# Supplementary note: single and combined edits to a minibinder of a bacterial URO-D domain-containing protein

The target is a bacterial uroporphyrinogen decarboxylase (URO-D) domain-containing protein. The best-known enzyme of this family acts in heme biosynthesis. The binder is an 85-residue minibinder.

Target sequence: MLNHLPLVKPRPDLEKFISILAGEDRSSPAPLVEYLVDETVLRPIVTDLLGRAWVSEGFDRQSQQAYLDNFIAFWHRMGYDFVRFERALPFPVKRVMAPDTAAVTDRQRAWSEEHAGSIQTWEDFERYPWPKLEEMDFFPFEYISAHLPEGMGLLTSHAGGIFEHLSWIMSLEGLCLAVIENPGLVRAVSDEVGGLLTGFYRHVLGLDRVAALFGGDDMGFRTGTLVSPADLREYCLPWHQRLAAMAHQKGLPYFLHSCGQIEAIMADLISAVRIDGKHSFEDAIVPAEKFQAQYGERLAVLGGVDVHILAQSTPEGVRLRTRALIETCGRRGRFAVGSGNSIPSYVPAENYLAMVDEALDQR

Starting design: MKFKDLDINSPKFREELKERIEELKEELKKKGKEESKEIMKRADEFLERFEKLEKKAKEKGKDPRIIYNYGKYELYILYSFLDML

Folding the sequences together gives this model.
């Protein structure tokens, strides 16, 4: 079944990972990348494949350290050149789940967005308990930075991007109403979110062995952006531009995970924001090969194995798709292979392992 | 059952949205389930909210196309509910 996993003596090479994505190394095989691996997939790998005792992360230092040791071991023993890690400032948001939320992701999202957001008026804005940067627990980032195995780096971000927090705080419908009726309120909310994320990123960029920012901001759905491109340009993309500039000032790339059809803002992301790579692809929207054919001379392409294949195919079906991406996109260069989105709870662990082991086969 | 996307540049966007909502409702009637009634109610409420937003955009001197991306998204969500029946 598995030809390589788990690695007994991993040999991570973060500098090679970066040089491949920068287009400076065109001869090495495509490296692995991943955005998020849900605990329901990660935990059994740690216990059953790596033979380690699982410790849930608590609020005490001891449980945090034990959890993070397992987290680091996962990324190390699975063949990645980095640990990818994110946490969020504690933005309070109102979420009301529909009665049948476990079976339907789009249905779950729609039900939660039918309710008014936390901020709909200036009075709401004044009362909103904005997180305080000084109260953020950065210990997990500091611990990972200090305990990376030799040759590894940290790819990191705030959990949730500018648009995501704006739309969670105001709800999507509330946001659409406010851009018409009260654009000053939208700007005030987006500026608070942007300022807080800027402070967050200033802190994490100061840590040792941070190798890239790799954050998410889902701005699209199947056929377009969630709000108009003009509103994204007005309220969200300037904050991405500032964050990318912060990474670039330290000589680090800025990779962006953004789901959905975002073609309408790709020129903005390349020319104004100046992202260095794009993560997240669905075959039904645009396969990674097609995106790379269009943009691969200007951007690194990260991921590409469609999550529907990961969820619903066999391990062999997953291997075939993974190999096809490596043979096409890997051969072109500026490519790292991984899922087209993340590894959610409904992806069988054996399918995730098949993807990773296939990528290791191709080295 | 097939999602038929909308063109945000269509001068008839609202009319086309209404047509898609009526097509959705006809498919839901064929299913005949209790969930179909809730989805049809949601579709009607969405159309009313969309028309109010479009009117407000015009009253504020804004191009109503600024909300057409939202309109496409909500239609997509409604079709996703239909597909699950």
């Amino acid at each position: 079944m598995l030809n390589h996993l788990p690695l007994v003596k991993p040999r991570p090479d973060l500098e090679k990972f970066i040089s491949i994505l920068a287009g400076e190394d065109r001869s090495s095989p495509a490296p692995l990348v991943e955005y998020l691996v849900d605990e329901t997939v990660l935990r059994p790998i740690v216990t059953d494949l790596l033979g380690r005792a699982w410790v849930s992360e608590g609020f005490d230092r001891q449980s945090q350290q034990a959890y993070l040791d397992n987290f680091i071991a996962f990324w190390h023993r699975m063949g990645y050149d980095f640990v990818r890690f994110e946490r969020a400032l504690p933005f309070p948001v109102k979420r009301v789940m529909a009665p049948d939320t476990a079976a339907v992701t789009d249905r779950q999202r729609a039900w939660s967005e039918e309710h008014a957001g936390s901020i709909q008026t200036w009075e709401d804005f004044e009362r909103y308990p904005w997180p305080k940067l000084e109260e953020m627990d950065f210990f997990p980032f500091e611990y990972i930075s200090a305990h990376l195995p030799e040759g590894m780096g940290l790819l990191t971000s705030h959990a949730g991007g500018i648009f995501e927090h704006l739309s969670w705080i105001m709800s999507l419908e509330g946001l659409c109403l406010a851009v018409i009726e009260n654009p000053g309120l939208v700007r005030a909310v987006s500026d608070e979110v942007g300022g807080l994320l800027t402070g967050f990123y200033r802190h994490v960029l100061g840590l040792d062995r941070v190798a890239a920012l790799f954050g998410g901001d889902d701005m699209g759905f199947r056929t377009g952006t969630l709000v108009s491109p003009a509103d994204l340009r007005e309220y969200c993309l300037p904050w991405h531009q500032r964050l990318a500039a912060m990474a670039h000032q330290k000589g680090l790339p800025y990779f962006l995970h953004s789901c959905g059809q975002i073609e309408a803002i790709m020129a903005d992301l390349i020319s104004a924001v100046r992202i260095d790579g794009k993560h997240s692809f669905e075959d039904a929207i645009v396969p990674a090969e097609k995106f790379q054919a269009q943009y691969g001379e200007r951007l690194a392409v990260l991921g590409g194995v469609d999550v529907h294949i990961l969820a619903q195919s066999t391990p062999e079906g997953v291997r075939l798709r993974t190999r096809a991406l490596i043979e096409t996109c890997g051969r072109r260069g500026r490519f790292a292979v991984g899922s087209g989105n993340s590894i959610p709870s409904y992806v069988p662990a054996e399918n995730y392992l098949a993807m990773v082991d296939e990528a290791l086969d191709q080295r | 059952m097939k999602f038929k996307d909308l063109d945000i540049n269509s001068p008839k966007f609202r009319e086309e949205l209404k047509e898609r909502i009526e097509e959705l409702k006809e498919e839901l009637k064929k299913k005949g389930k209790e969930e179909s009634k809730e989805i049809m109610k949601r579709a009607d409420e969405f159309l009313e909210r969309f028309e109010k937003l479009e009117k407000k955009a015009k009253e504020k001197g804004k191009d109503p196309r600024i909300i057409y991306n939202y309109g496409k998204y909500e239609l997509y969500i409604l079709y996703s509910f239909l597909d699950m029946l």

Structures and binding effects alike are computed; however plausible, they are predictions, not measurements.

In the starting model, the binder's second and third helices do most of the work, helped by its N-terminal loop. Three kinds of target surface meet them. The first is greasy and lies around the target's Leu172, Cys176, Leu177 and Ile180, where the binder places Leu53, Ala57, Ile67 and Tyr70. Acidic residues border it: the target's Glu173 pairs with the binder's Arg49, and its Glu181 with the binder's Lys56. The second is a loop region, Phe221 to Ser228, which receives the binder's Asp5, Asn69, Lys72, Tyr73 and Tyr76. The third runs along the target's Arg107, Ala110, Trp111 and Glu114, close to the end of the binder's third helix, where Ile77 and Phe81 sit.

Each mutant below is built on the baseline, meaning the best design so far, and compared with it.

## E74M

The edit replaces Glu74, on the binder's third helix, with methionine. What happens to predicted binding with E74M is that it goes up, and the mutant becomes the baseline.

The contacts do not explain the gain. Neither Glu74 nor Met74 holds a steady contact with the target, and two contacts disappear nearby: Asn69 leaves the target's Ser228, and Tyr70 loses its hydrogen bond to the target's Glu173. One possible reason is charge, since the edit removes a negative side chain from a region where the target has acidic residues of its own.

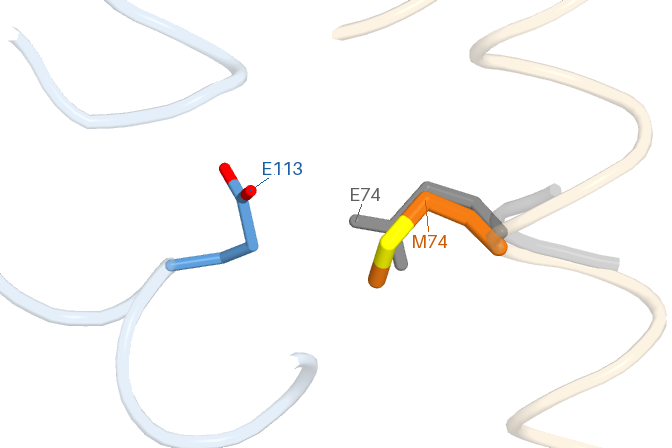
Close-up of E74M, with the old side chain in gray, the new one in orange and the target's Glu113 in blue. Each close-up shows one of several predicted models, with close polar atoms joined by dashes; the description keeps to bonds found in a majority of the models.

## K60Y, N69P and I77K

This mutant combines K60Y, at the end of the second helix, with N69P and I77K, both on the third. I'd call K60Y, N69P and I77K together a predicted winner for binding the target, and all three are carried forward with Met74.

Tyr60 touches the same target residues as Lys60 did, Ile180 and Glu181. Pro69 gives up the hydrogen bonds that Asn69 made to the target's Thr225, keeping only contact with Val227 and Ser228. Lys77 changes the most: where Ile77 rested on the target's Ala110, the lysine also reaches Trp111, bonds to the backbone of Ala110 and forms a salt bridge with Glu114. Elsewhere, Tyr70 regains its hydrogen bond to Glu173 and Met1 reaches Thr223, while Lys62 loses a backbone hydrogen bond at Val179. The new charge pairing at Glu114 is a plausible contributor, but the three edits are not separated here.

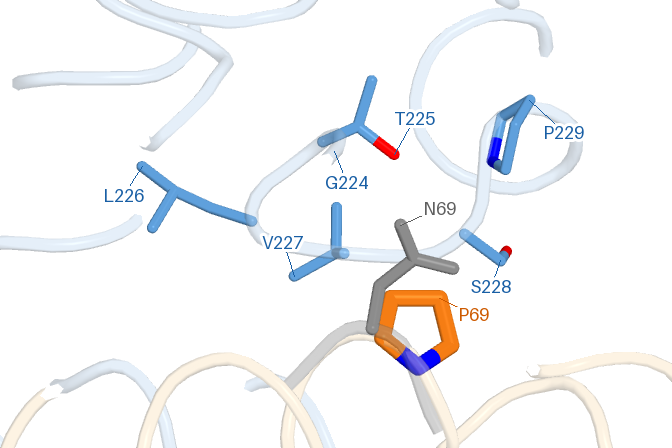
Close-up of N69P, with the target's Gly224, Thr225, Leu226, Val227, Ser228 and Pro229.

## F81E

Phe81 lies near the end of the third helix, and here it becomes glutamate. F81E, applied to this binder, is predicted to yield a looser binder of the target, so the baseline stands.

In the baseline, Phe81 lies against the target's Trp111. Glu81 leaves that residue and touches Arg107 instead. Lys77 also loses both its contact with Ala110 and its hydrogen bond to that residue's backbone, and Met1 leaves Thr223. The likely reason is the loss of an aromatic partner for Trp111, which proximity to a positive charge does not appear to repay.

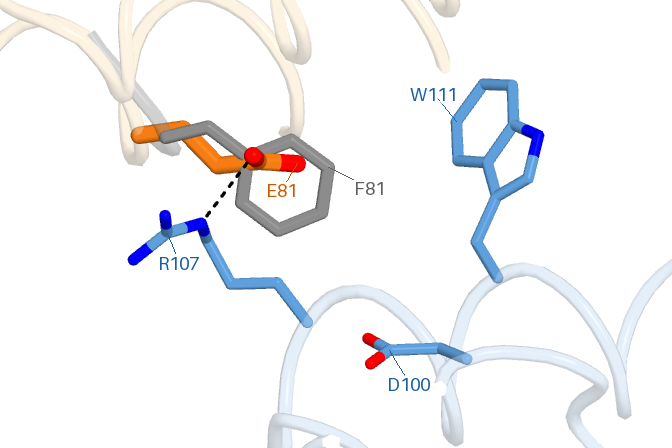
Close-up of F81E, with the target's Asp100, Arg107 and Trp111.

## R42E and F81W

R42E lies on the second helix and F81W on the third, both facing the target's Arg107 and Trp111. Affinity class for R42E with F81W, as predicted: unaltered. The baseline is kept.

Arg42 rests on Trp111; Glu42 does too, and adds a salt bridge with Arg107. The binder's Glu35 and Glu38 gain salt bridges to the same arginine. Against this, Trp81 touches Arg107 rather than Trp111, and the contacts of Lys77 with Ala110 and of Met1 with Thr223 are lost. New charge pairs and lost contacts may roughly cancel, though the model cannot say what either edit does alone.

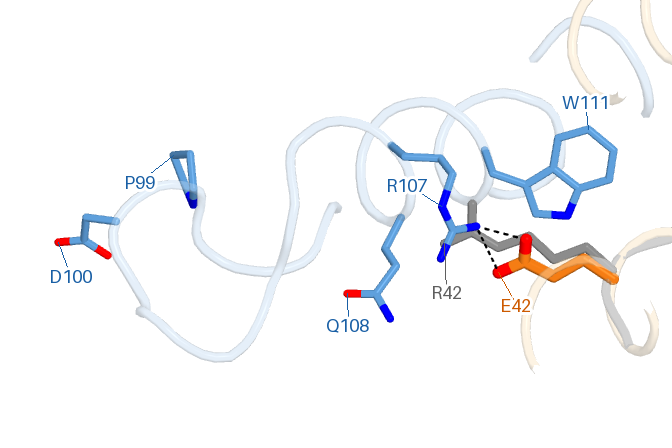
Close-up of R42E, with the target's Pro99, Asp100, Arg107, Gln108 and Trp111.

## L53F, L78M and M84H

L53F is on the second helix; L78M and M84H are on the third. There is reason to expect that L53F, L78M and M84H together make binding to the target weaker, and none is adopted.

Leu53 sits on the target's Leu177, and Phe53 keeps that contact while adding Glu173. Met78 stays on Trp111, as Leu78 did. His84 is left with only a marginal touch on Arg107, where Met84 had a firmer one. Phe81 also slips from Trp111 to Gln108. That loss around Trp111 may matter more than the extra reach of Phe53, but the edits are not isolated.

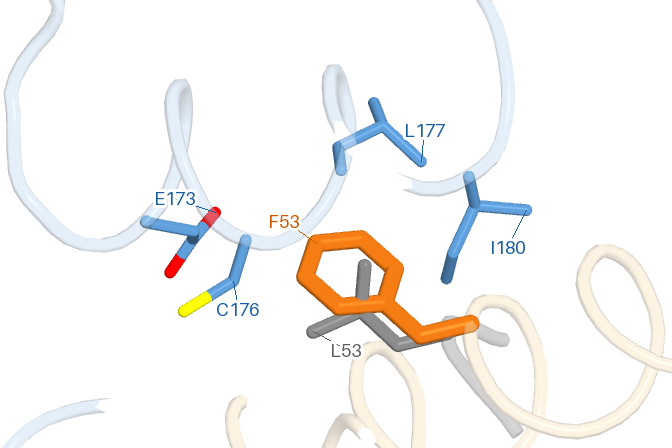
Close-up of L53F, with the target's Glu173, Cys176, Leu177 and Ile180.

## I66H, K72H and M84K

All three edits, I66H, K72H and M84K, fall on the third helix. The predicted interaction between the target and the I66H, K72H and M84K variant suffers badly, and the baseline does not change.

Ile66 makes only light contact with the target, whereas His66 gains a hydrogen bond to Asp231. Lys72 touches Phe221 and bonds to the backbone of Thr223; His72 still reaches both residues, but its hydrogen bond no longer goes to that backbone. Lys84 nearly loses Arg107, perhaps because two positive charges repel. Asp5 and Met1 also leave Thr223. The new polar contacts evidently do not compensate in the model, though no single edit can be blamed.

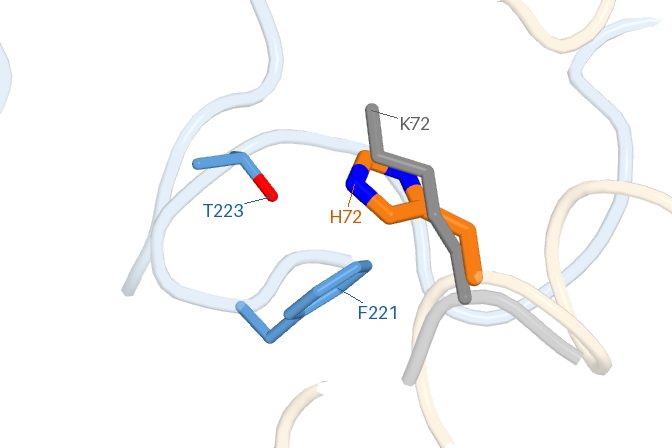
Close-up of K72H, with the target's Phe221 and Thr223.

## F13L, Y73L and L78I

F13L changes the first helix, which is away from the target at this position, while Y73L and L78I change the third. What happens to predicted binding with F13L, Y73L and L78I is that it goes down steeply, so all three are dropped.

In the baseline, Tyr73 touches the target's Leu172, Phe221 and Leu226, Leu78 touches Trp111, and Phe13 has no steady target contact. The mutant's model does not settle on a trustworthy placement, so there are no new contacts to compare. Losing the aromatic ring of Tyr73, which bridges two parts of the site, is a reasonable suspect, but only a suspect.

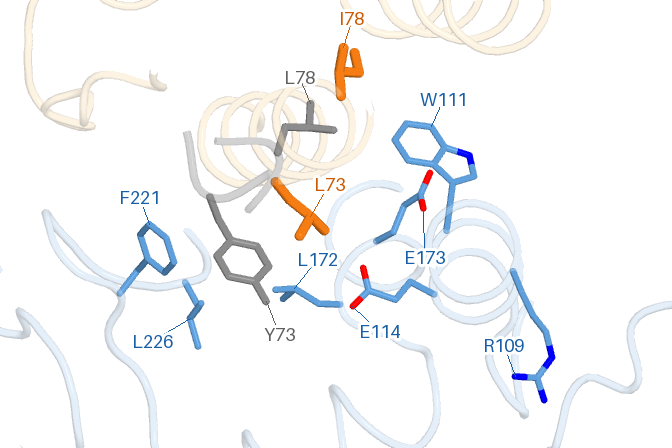
Close-up of Y73L and L78I, with the target's Arg109, Trp111, Glu114, Leu172, Glu173, Phe221 and Leu226.

## I66L, I67L and L78H

I66L, I67L and L78H again alter the third helix. I'd call I66L, I67L and L78H together a strong predicted loser for binding the target, and the baseline remains.

Ile66 and Ile67 graze the greasy surface around the target's Ile180, and Leu78 sits on Trp111. Here too the mutant's placement is too uncertain for its contacts to be read. Putting the more polar histidine in place of leucine beside Trp111 may hurt, but the two isoleucine edits could contribute as much.

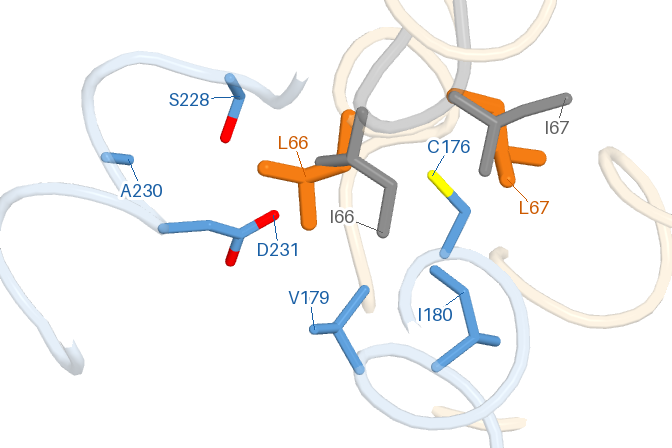
Close-up of I66L and I67L, with the target's Cys176, Val179, Ile180, Ser228, Ala230 and Asp231.

## D5P, R42L and F81D

D5P is in the N-terminal loop, R42L on the second helix and F81D on the third. D5P, R42L and F81D, applied together to this binder, are predicted to yield a much looser binder of the target. None is kept.

Pro5 still touches Thr223, as Asp5 does, and Leu42 still touches Trp111, as Arg42 does. Asp81, however, only grazes Arg107 and Trp111, where Phe81 lies firmly on the tryptophan. Tyr70 also loses its hydrogen bond to Glu173. A short, charged side chain is a poor replacement for an aromatic one beside Trp111, which may explain part of the drop.

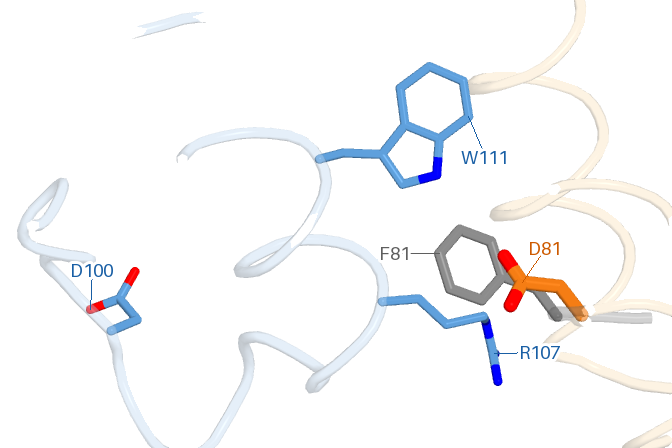
Close-up of F81D, with the target's Asp100, Arg107 and Trp111.

## Y60E, Y76F and F81Y

Y60E is on the second helix; Y76F and F81Y are on the third. Affinity class for Y60E, Y76F and F81Y, as predicted: heavily compromised. The baseline is unchanged.

The whole binder shifts on the target. Tyr60 touches Ile180 and Glu181, but Glu60 keeps only a faint contact with Ile180. Phe76 moves from Phe221 and Arg222 to Asp106 and Arg107, and Tyr81 leaves Trp111 for the edge of Glu114. Arg49 loses its salt bridge with Glu173. Placing Glu60 near the target's Glu181 sets like charges together, which could help drive the shift, although the other two edits may share in it.

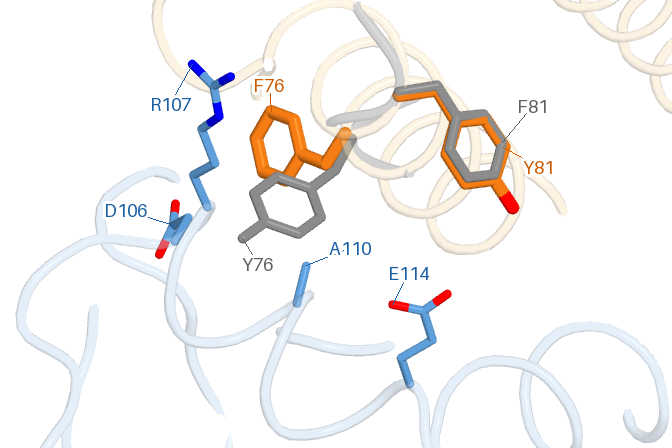
Close-up of Y76F and F81Y, with the old binder laid onto the new pose and the target's Asp106, Arg107, Ala110 and Glu114.

## F3Y and E54H

F3Y is in the N-terminal loop and E54H on the second helix. There is reason to expect that F3Y with E54H makes binding to the target stronger, and both edits join the baseline.

Neither position has a steady contact with the target before or after. The only listed changes are losses, as Lys77 gives up its contact with Ala110 and its hydrogen bond to that backbone. The contacts therefore leave the gain unexplained, and nothing separates the two edits.

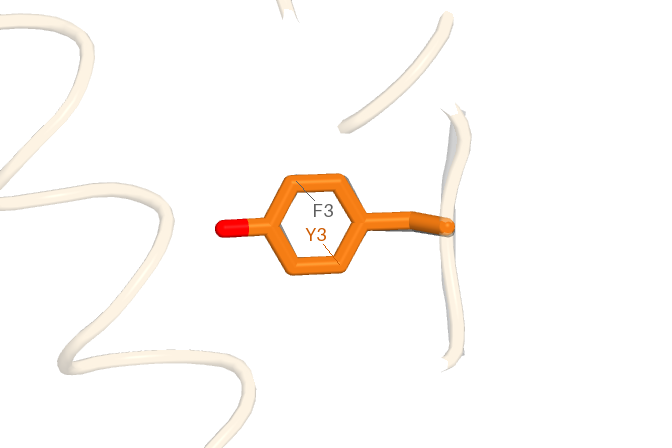
Close-up of F3Y, where no target residue is close enough to be drawn.

## D5P

This mutant makes the loop edit D5P by itself. The predicted interaction between the target and the D5P variant suffers badly, and Asp5 stays.

In the current baseline, Asp5 both touches Thr223 and hydrogen-bonds to it. Pro5 keeps the touch but not the bond, as its side chain has no polar group to offer. Met1 also leaves Arg222 and Thr223, and Phe46 leaves Trp111. With only one edit made, the drop belongs to this position, and the lost hydrogen bond is the simplest explanation.

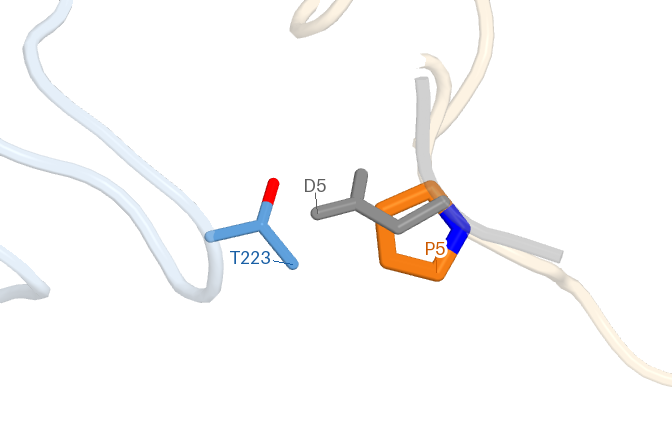
Close-up of D5P, with the target's Thr223.

## I67V

I67V trims one carbon from a side chain on the third helix. What happens to predicted binding with I67V is that it goes down by a large margin, so Ile67 is retained.

Ile67 lightly touches the target's Cys176 and Ile180; Val67 reaches only Ile180. Larger changes appear elsewhere: Phe46 and Met74 leave Trp111, and Tyr70 loses its hydrogen bond to Glu173. The smaller side chain may fill this greasy surface less well, though so large a drop from so small an edit is not fully explained by its own contacts.

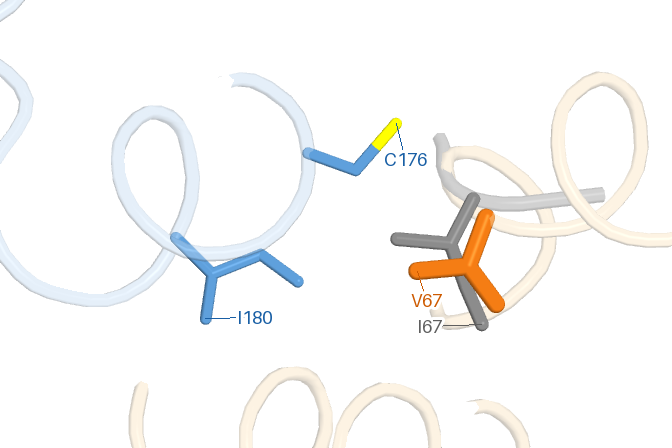
Close-up of I67V, with the target's Cys176 and Ile180.

## F81E in the Tyr3 and His54 background

F81E is made again, now on the baseline that carries Tyr3 and His54. I'd call F81E a clear predicted loser for binding the target here, and Phe81 stays.

Glu81 again leaves Trp111 for Arg107, this time forming a salt bridge with it. Asp5 loses its hydrogen bond to Thr223, and Met1 leaves Arg222 and Thr223. Even with opposite charges properly paired, the exchange looks unfavorable, which fits the idea that Trp111 prefers an aromatic neighbor.

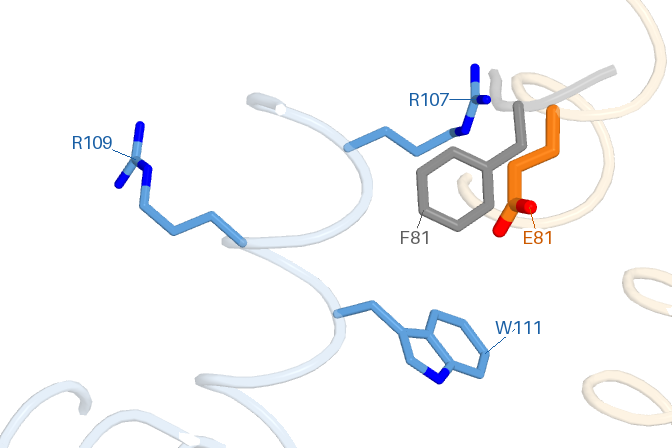
Close-up of F81E in the newer baseline, with the target's Arg107, Arg109 and Trp111.

## L53H and L78I

L53H is on the second helix and L78I on the third. L53H with L78I, applied to this binder, is predicted to yield a far looser binder of the target, and the baseline holds.

Leu53 rests on the target's Cys176 and Leu177, and Leu78 on Trp111. The mutant's placement is too unreliable for its contacts to be described. A polar histidine suits the greasy spot under position 53 poorly, which is a likely but unproven part of the problem.

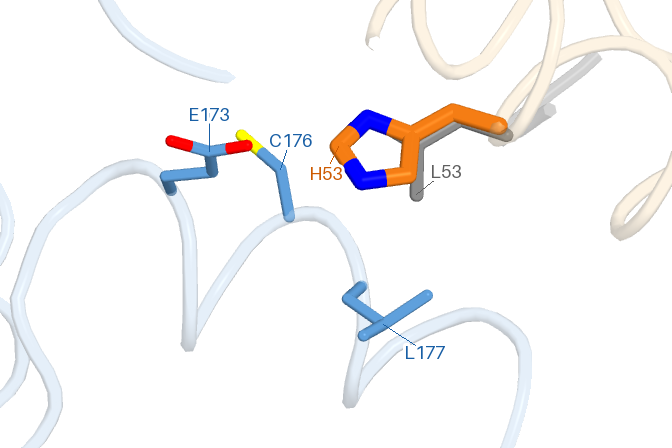
Close-up of L53H, with the target's Glu173, Cys176 and Leu177.

## P69F

P69F returns to the start of the third helix and replaces proline with a large aromatic residue. Affinity class for P69F, as predicted: severely compromised. Pro69 is kept.

Phe69 holds the contacts of Pro69 with Val227 and Ser228 and adds Pro229. Yet Met1 leaves Arg222 and Thr223, and Phe46 leaves Trp111. The bulkier side chain may disturb how the rest of the binder sits, so that more contact at one position comes with less at others.

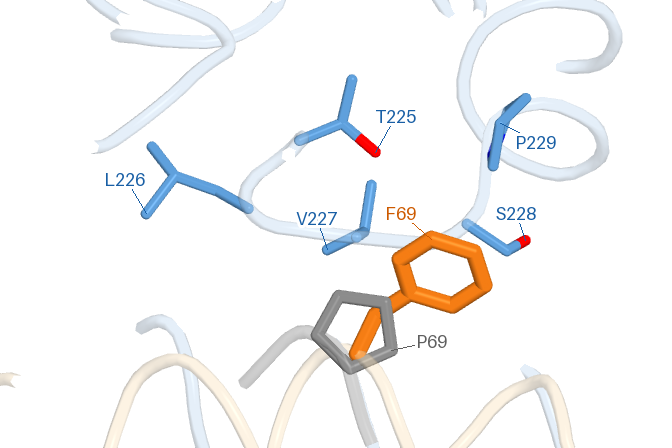
Close-up of P69F, with the target's Thr225, Leu226, Val227, Ser228 and Pro229.

## The final design

The best design is the F3Y and E54H mutant. Relative to the start it carries F3Y, E54H, K60Y, N69P, E74M and I77K, and it is predicted to bind far better.

Final design: MKYKDLDINSPKFREELKERIEELKEELKKKGKEESKEIMKRADEFLERFEKLHKKAKEYGKDPRIIYPYGKYMLYKLYSFLDML

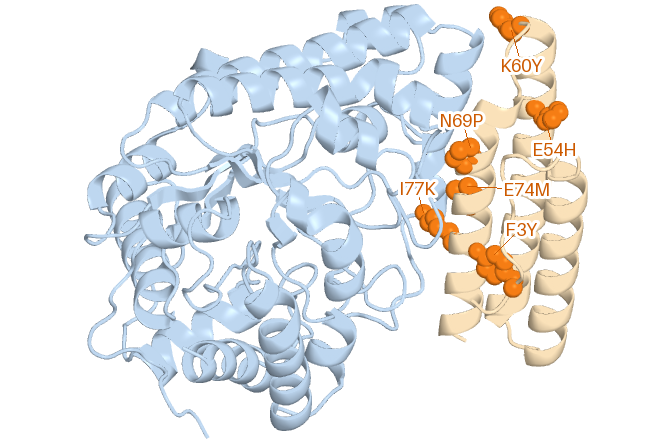
The whole final complex, with the target in pale blue, the binder in pale orange and the side chains that differ from the start as orange spheres.

## What this target wants from a binder

The predictions favor an aromatic residue facing the target's Trp111. Phe81 fills that role: glutamate fails there twice on its own, and aspartate and tyrosine fail in combinations. Tryptophan holds level, but only alongside R42E. Leu78 shares the same tryptophan, and no mutant that changes it improves, though it is never changed alone. Lysine at position 77 suits the neighboring Glu114, with the caution that it arrived with two other edits.

On the greasy surface around Cys176, Leu177 and Ile180, the predictions favor keeping Leu53 and Ile67. Even the trim to valine at 67 is costly, and histidine at 53 belongs to a failed pair. Arg49 and Lys56 match the target's Glu173 and Glu181 by charge, but neither is ever edited. A glutamate at position 60, near Glu181, is best avoided.

Along the Phe221 to Ser228 loop, Asp5 is favored for its hydrogen bond to Thr223, and a compact proline at 69 over a bulky phenylalanine. Lys72 and Tyr73 also look worth keeping, though each was tested only in company.

Two cautions apply throughout. A new salt bridge or a wider contact does not guarantee a better prediction, as F81E and P69F show. And some gains, such as those with E74M and with F3Y plus E54H, come at positions without steady target contact, so the interface alone does not tell the whole story.